The binder in this study covers a mixed surface on bacterial D-alanyl-D-alanine dipeptidase: a cluster of arginines, a neighbouring patch of leucine and aromatic side chains, and an N-terminal helix rich in alanine and leucine. It is a minibinder of 91 residues, with two helices lying against the charged and aromatic regions and a sheet against the N-terminal helix. All structures and outcomes here are computational predictions, and none has been measured.

Target sequence: MHAVWAAALLATAAARTYGPEKLPEVADAADPLVDALSVVPKLIVDLRYATSNNFAGRPLYPKDTDCLLRRSVAERLARAARTLAKEHLRLVAWDCLRSPEAQLALWKAHPQPGAVAEPGRGSLHERGVAVDVGLADEKGEPVELPTPFDTFGAAAAADAPLPEGPAKRHRDLLVAAMRSAGFRPNPKEWWHYSRLYGWRWPVATSQTPRASSATK

Starting binder: MVRLSDLSEDELDKHIDIILDLLEKEGVDYEESFPILFSILKSPDLKVEKEGNVSVIAFTFRGERYLAVREDGKAKIYKSIGNGEYVEIEV

Predicted complex (target, then binder):
């Protein structure tokens, strides 16, 4: 029924040939980087690469690194946070914006091929449109999740089969809230979410906190 | 003429999400899905139509013609079977 209707709608316009259409690319100034905490005040910021609690076992970022995101992305994260709050859950941000230098450091430290995007291509984290998130309860205490952050392999898949229980419920709630807010999970990493058309944003060039912070 | 830029961000998100679901179903790796999506959306054979609460993006992927249809906040994908006919595919 819908296919016949949709085809009829397009048939009225199908005889025309139009030139290519292009979505506008987003300039840095049009969607600036913001501190995600300024938009999502109940966000728990636990940047794993700013501490030793990561797969490399050492900090790969400065200790005072902020969770920076494109303003529009932070606003969508706030939508996901409001949805999860109805379930008495809070988002935990494990990673946000990556500088090109941080991307290179992660790639060099990577324990297996393909888990970290090769430097120089401009990953979605470098564009400020991806976030790695987990969950905590209302008090900020850990909840059960499918795997630790940065677990590599099939158990980390966003749709990995899980037995009924808290880890499955929390994973499914997270995925649903993030998708409803306009993010898409990496199918190999249940914690990684990005804007659906993330390549329209450039690698962030004005985000470097060094211009605004003596501690960086 | 209706263009992608005539869709709101939320309308466009629904279309993009279902197109990306199609790409995943068709075996496109995550890292390649966004560059391929960008190529689809820049193609000269892309068509956009909107009437009331319905919007349609018609596109080509790997030589096949598809419709991404959004109605009442829901999105579906249809695949051409020839002669101007389409069937819904599950993604």
């Amino acid at each position: 029924m819908h296919a016949v209707w949709a085809a009829a709608l397009l048939a009225t316009a199908a005889a025309r040939t139009y030139g290519p259409e292009k979505l506008p690319e987003v300039a840095d100034a049009a969607d600036p980087l913001v501190d995600a905490l300024s938009v999502v005040p109940k966000l728990i910021v636990d940047l794993r690469y700013a501490t030793s609690n990561n797969f490399a076992g050492r900090p790969l970022y400065p200790k005072d690194t902020d969770c920076l995101l494109r303003r529009s992305v932070a606003e969508r994260l706030a939508r996901a946070a409001r949805t999860l709050a109805k379930e008495h859950l809070r988002l935990v941000a494990w990673d946000c914006l990556r500088s090109p230098e941080a991307q290179l450091a992660l790639w060099k430290a990577h324990p297996q091929p393909g888990a970290v995007a090769e430097p120089g291509r401009g990953s979605l984290h470098e564009r400020g449109v991806a976030v790695d998130v987990g969950l905590a309860d209302e008090k900020g205490e850990p909840v059960e999740l499918p795997t630790p952050f940065d677990t590599f392999g099939a158990a980390a898949a966003a749709d990995a089969p899980l037995p009924e229980g808290p880890a499955k419920r929390h994973r499914d709630l997270l995925v649903a809230a993030m998708r409803s807010a306009g993010f898409r999970p990496n199918p190999k990493e249940w914690w990684h979410y990005s804007r659906l058309y993330g390549w329209r944003w450039p690698v962030a060039t004005s985000q470097t906190p060094r211009a605004s912070s003596a501690t960086k | 003429m209706v263009r992608l830029s005539d869709l709101s961000e939320d309308e466009l998100d629904k279309h993009i999400d279902i197109i990306l679901d199609l790409l995943e179903k068709e075996g496109v790796d995550y890292e390649e899905s966004f560059p391929i999506l960008f190529s689809i959306l820049k193609s000269p054979d892309l068509k956009v139509e909107k009437e009331g609460n319905v919007s349609v993006i018609a596109f080509t992927f790997r030589g096949e013609r598809y419709l991404a249809v959004r109605e009442d906040g829901k999105a579906k994908i249809y695949k051409s079977i020839g002669n101007g006919e389409y069937v819904e595919i599950e993604v």

Each variant is made from the best design so far and compared with it.

## Variant 1: I16A

I16A, in the binder's first helix, is predicted to improve binding greatly. Isoleucine rests against target L196, whereas alanine meets both L196 and Y197. Binder L12 also gains packing and a backbone hydrogen bond with Y197, although binder E9 loses its salt bridge to target R200, and binder D10 its bridges to R76 and R79. The smaller side chain probably lets the helix settle closer to the target loop. The replacement is carried forward.

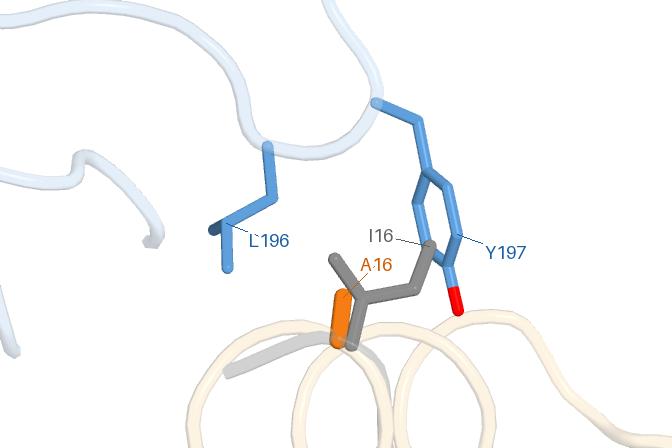
I16A beside target L196 and Y197, with the old side chain in gray, the new one in orange and target residues in blue. Each close-up shows one of several predicted models, with close polar atoms joined by dashes; the discussion ignores those that don't recur across predictions.

## Variant 2: V2A

V2A, in the binder's N-terminal loop, leaves predicted affinity about the same. Neither valine nor alanine keeps a steady contact with the target, so trimming this side chain seems to remove little of use. Valine stays.

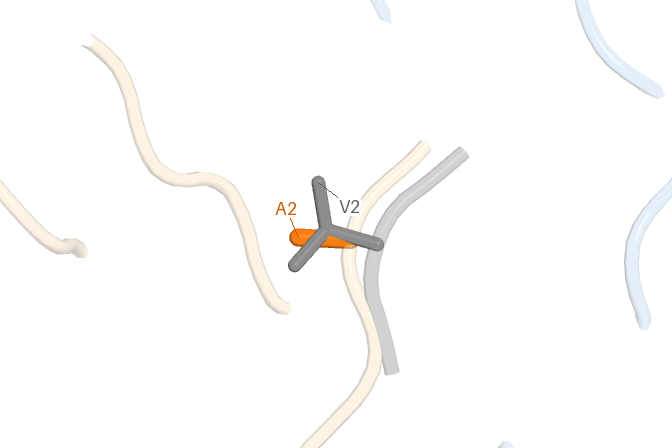
V2A, with no target residue near enough to be drawn.

## Variant 3: V56I

V56I, in the second strand, performs on a par with the best design so far in silico. Valine touches target A6 and L10, and isoleucine touches L9 and L10. The extra carbon appears to trade one nonpolar contact for another on the same helix, and the replacement is not kept.

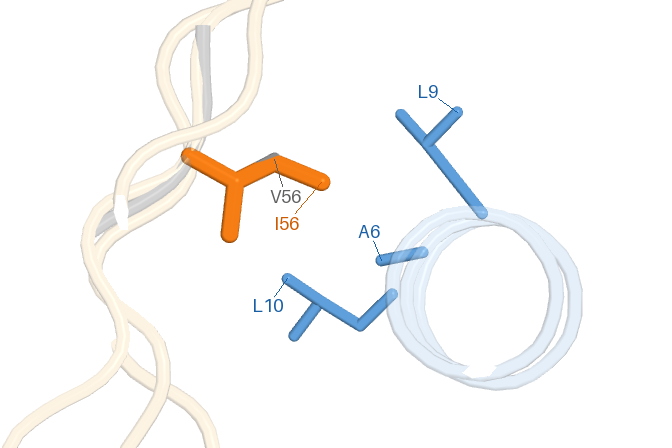
V56I with target A6, L9 and L10.

## Variant 4: Y86F

Predicted binding is essentially unchanged by Y86F, in the fifth strand. Tyrosine lies against target A3 and A7, while phenylalanine retains only A7. The hydroxyl group therefore seems to contribute little, though tyrosine remains in the design.

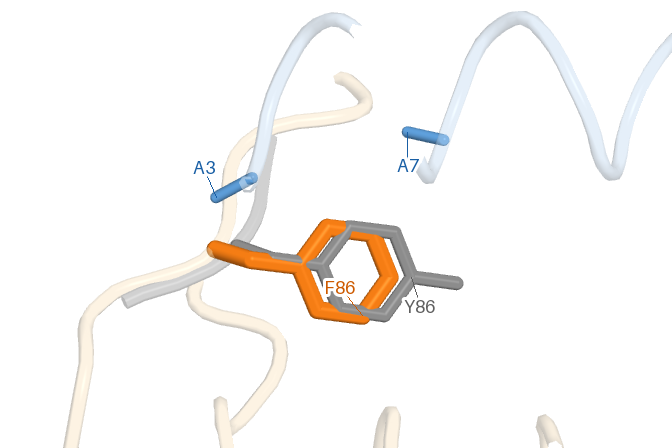
Y86F with target A3 and A7.

## Variant 5: E9W

With E9W, in the first helix, predicted affinity falls sharply. Glutamate forms salt bridges with target R76 and R195, but the tryptophan variant cannot be placed with confidence, so its contacts are unknown. A plausible cause is that a bulky neutral ring cannot balance the arginines' charge as a carboxylate does. Glutamate is retained.

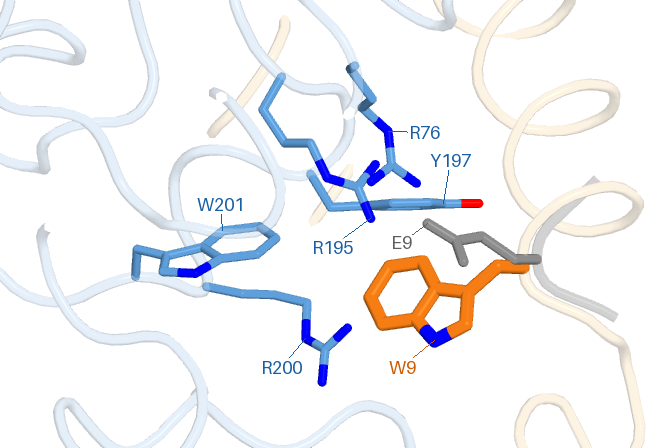
E9W near target R76, R195, Y197, R200 and W201.

## Variant 6: F34W

F34W, in the second helix, is far inferior by the score. Phenylalanine sits among target L124, S194 and W199. Tryptophan keeps W199 but exchanges the others for R184 and L196. Binder Y30 loses its hydrogen bond to the backbone of target R184, binder E24 leaves target P187, and several salt bridges rearrange. The larger ring may fit this site poorly enough to displace its neighbours, and phenylalanine stays.

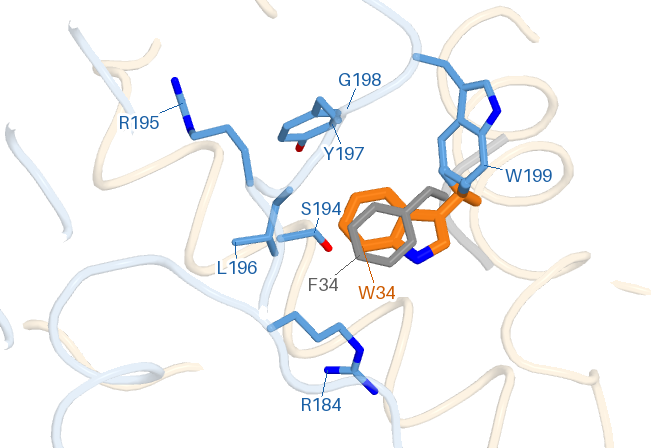
F34W among target residues including R184, S194, L196 and W199.

## Variant 7: L67M

L67M, in the third strand, makes no appreciable difference to predicted binding. Leucine contacts target A7, while the more flexible methionine reaches A3, A6 and L10. Binder Y78 meanwhile loses touch with target H2. Broader contact with this helix brings no evident advantage, and leucine is kept.

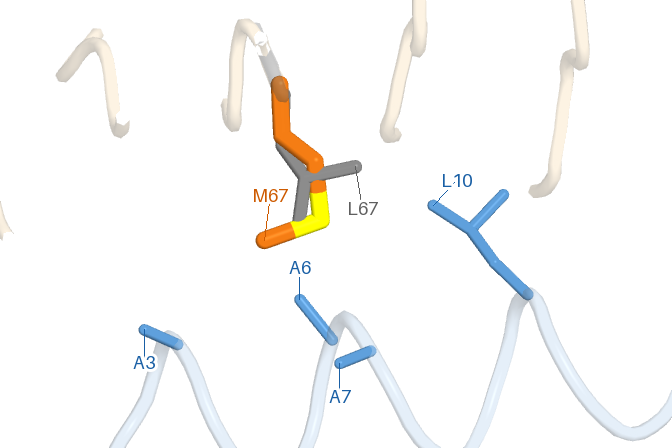
L67M facing target A3, A6, A7 and L10.

## Variant 8: D13F

D13F, in the first helix, underperforms by a wide margin in silico. Aspartate both pairs with target R76 and lies against L196. Phenylalanine preserves the leucine contact but cannot form the salt bridge. As at binder position 9, the arginine cluster seems to prefer an acid to an aromatic ring, although lost charge and added bulk cannot be separated. The replacement is dropped.

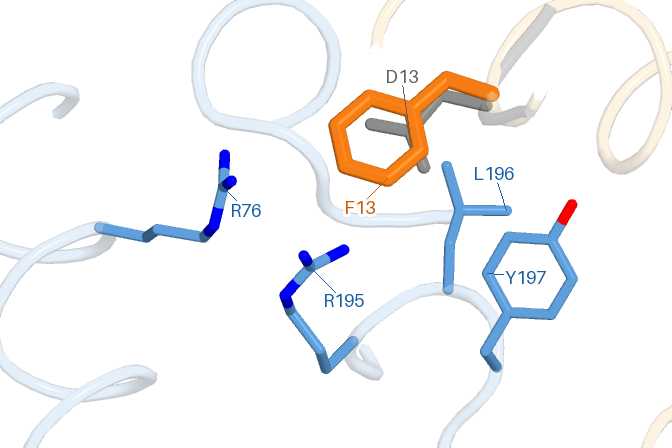
D13F with target R76, R195, L196 and Y197.

## Variant 9: E31N

E31N, in the second helix, is predicted to impair binding. Glutamate spans target A117 and L124, whereas the shorter, neutral asparagine reaches only A117. Binder Y30 gains contacts with target L124 and H192 but gives up its hydrogen bond to the R184 backbone, and binder F34 parts from target S194. The cost may lie in this rearrangement as much as in the lost reach or charge. Glutamate stays.

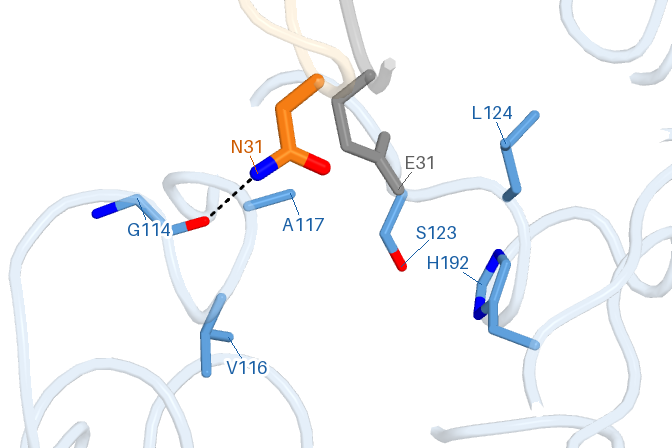
E31N near target residues including A117, S123, L124 and H192.

## Variant 10: F38Y

Predicted affinity rises with F38Y, in the second helix. Phenylalanine contacts target L23, E25, W199 and R200, and tyrosine keeps only W199 and R200. Elsewhere, binder P44 comes against target P20, and binder Y78 leaves target H2. A more polar ring might suit a place beside arginine, but the contacts do not clearly explain the gain. F38Y joins I16A in the best design so far.

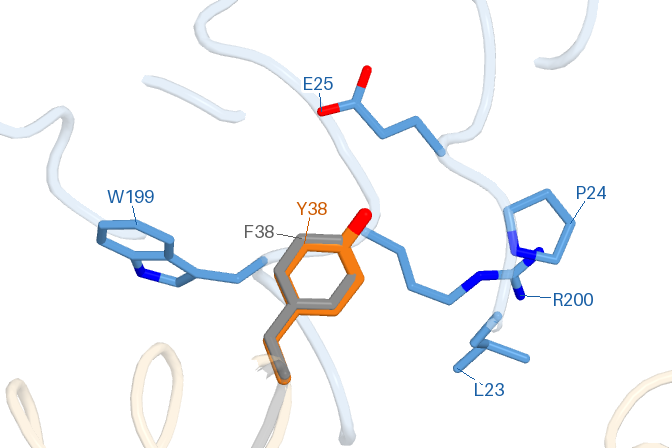
F38Y with target L23, P24, E25, W199 and R200.

## Variant 11: S5K+E31F

S5K+E31F, in the N-terminal loop and second helix, is inferior by the score. Serine has a backbone hydrogen bond with target E21, which lysine only grazes. Phenylalanine meets target H192 in place of the glutamate's partners, A117 and L124. A new salt bridge from binder E49 to target R16 does not make up the difference. The loss of the L124 contact echoes E31N, but either replacement could be responsible, and neither is kept.

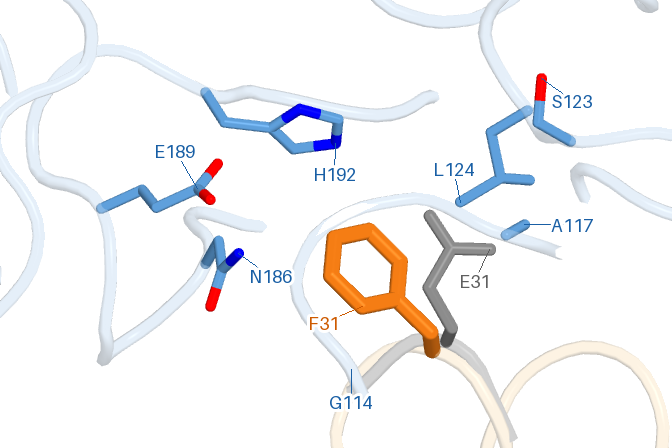
E31F near target residues including A117, L124, N186 and H192.

## Variant 12: D45E

D45E, in a binder loop, is neutral by the score. Neither acid engages the target consistently, which probably explains why an extra methylene group matters so little. Aspartate is retained.

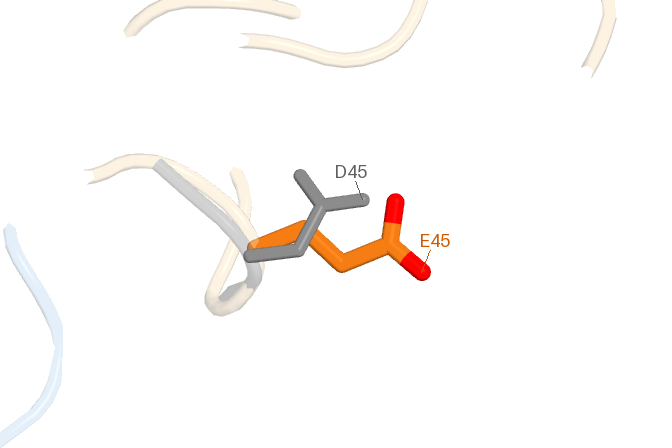
D45E, with no target residue within drawing distance.

## Variant 13: P44E

Predicted affinity holds level with P44E, at the adjacent loop position. Proline rests on target P20, while glutamate only brushes P20 and K22 and forms no salt bridge with the lysine. Binder L46 takes up contact with P20, perhaps offsetting the loss. Proline stays.

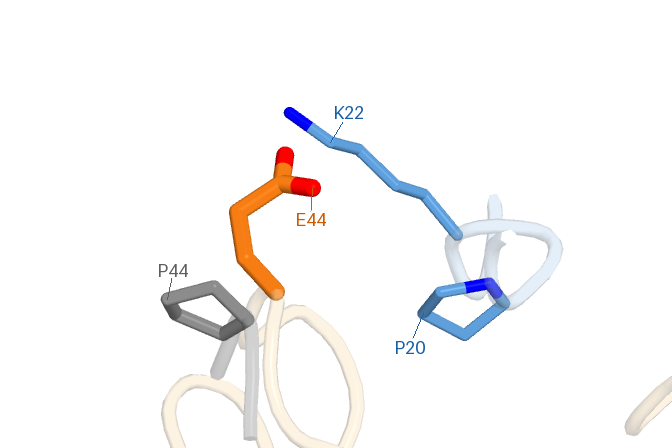
P44E beside target P20 and K22.

## Variant 14: P35E+L37Q

P35E+L37Q, both in the second helix, outperforms the best design so far in silico. Glutamate keeps the proline's contact with target W199 and adds a salt bridge to R121, as binder E32 loses its bridge to that arginine. Glutamine lies against target Y197 just as leucine does. Binder E31 gains a hydrogen bond to the backbone of target L124, and binder Y30 gains packing against target S194.

Proline lacks a backbone amide hydrogen, so its removal may let the helix sit more regularly. Neither replacement is tested alone, however, and the credit belongs to the pair. Both are carried forward.

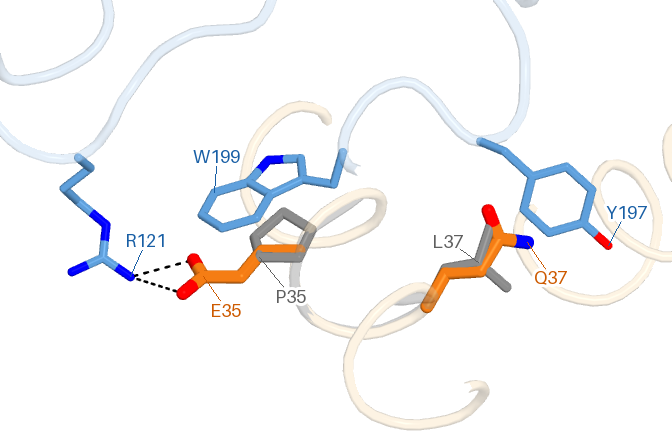
P35E+L37Q with target R121, Y197 and W199.

## Variant 15: Y78I

Y78I, in the fourth strand, has little effect on predicted binding. Tyrosine covers target H2 and A3, whereas isoleucine makes only glancing contact with A6. Packing at this end of the target helix seems dispensable, but the replacement offers no gain and is not adopted.

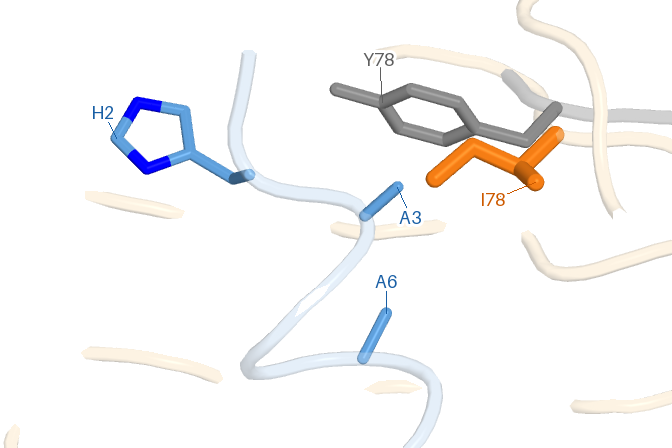
Y78I with target H2, A3 and A6.

## Variant 16: H15F

H15F, in the first helix, roughly matches the best design so far by the score. Histidine skims target Y197, and phenylalanine has no lasting contact. Binder D13 gains a hydrogen bond to Y197 while binder A16 loses one. Position 15 appears peripheral to the interface, and histidine remains.

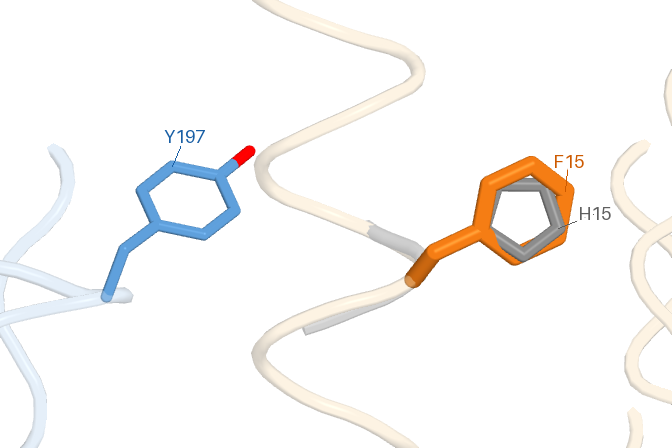
H15F near target Y197.

## The resulting design and its interface

The best design overall is variant 14, which carries I16A+P35E+L37Q+F38Y. It far outperforms the starting binder in silico, and its interface is predicted with confidence.

Final binder: MVRLSDLSEDELDKHADIILDLLEKEGVDYEESFEIQYSILKSPDLKVEKEGNVSVIAFTFRGERYLAVREDGKAKIYKSIGNGEYVEIEV

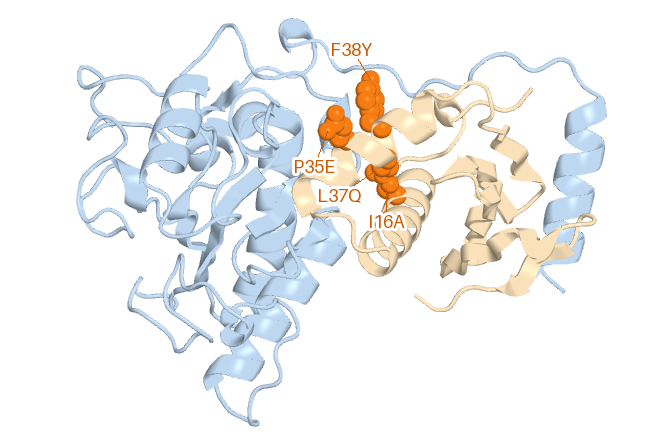
The final complex, with the target in pale blue, the binder in pale orange and the side chains that differ from the start as orange spheres.

The predictions favor an acidic first helix facing the target's arginines. Binder E9 and D13 pair with target R76, and D13 also with R195. Binder D17, D21 and E24 pair with target R184, although no variant tests them. Among these acids, position 16 does much better with alanine than isoleucine, apparently because a small side chain allows backbone hydrogen bonding with target Y197.

On the second helix, the favored arrangement is glutamate at 31 beside target L124, phenylalanine at 34 between target L124 and W199, and tyrosine at 38 against target W199 and R200. Glutamate at 35 and glutamine at 37 are favored as a pair. Binder Y30, never replaced, adds packing and hydrogen bonds around target R184 and S194. The single replacements tried in the sheet and loops make little difference.

The changes to avoid, according to the predictions, are aromatic rings in place of the acids at 9 and 13, a larger ring at 34, and replacements at 31 that give up its contact with target L124.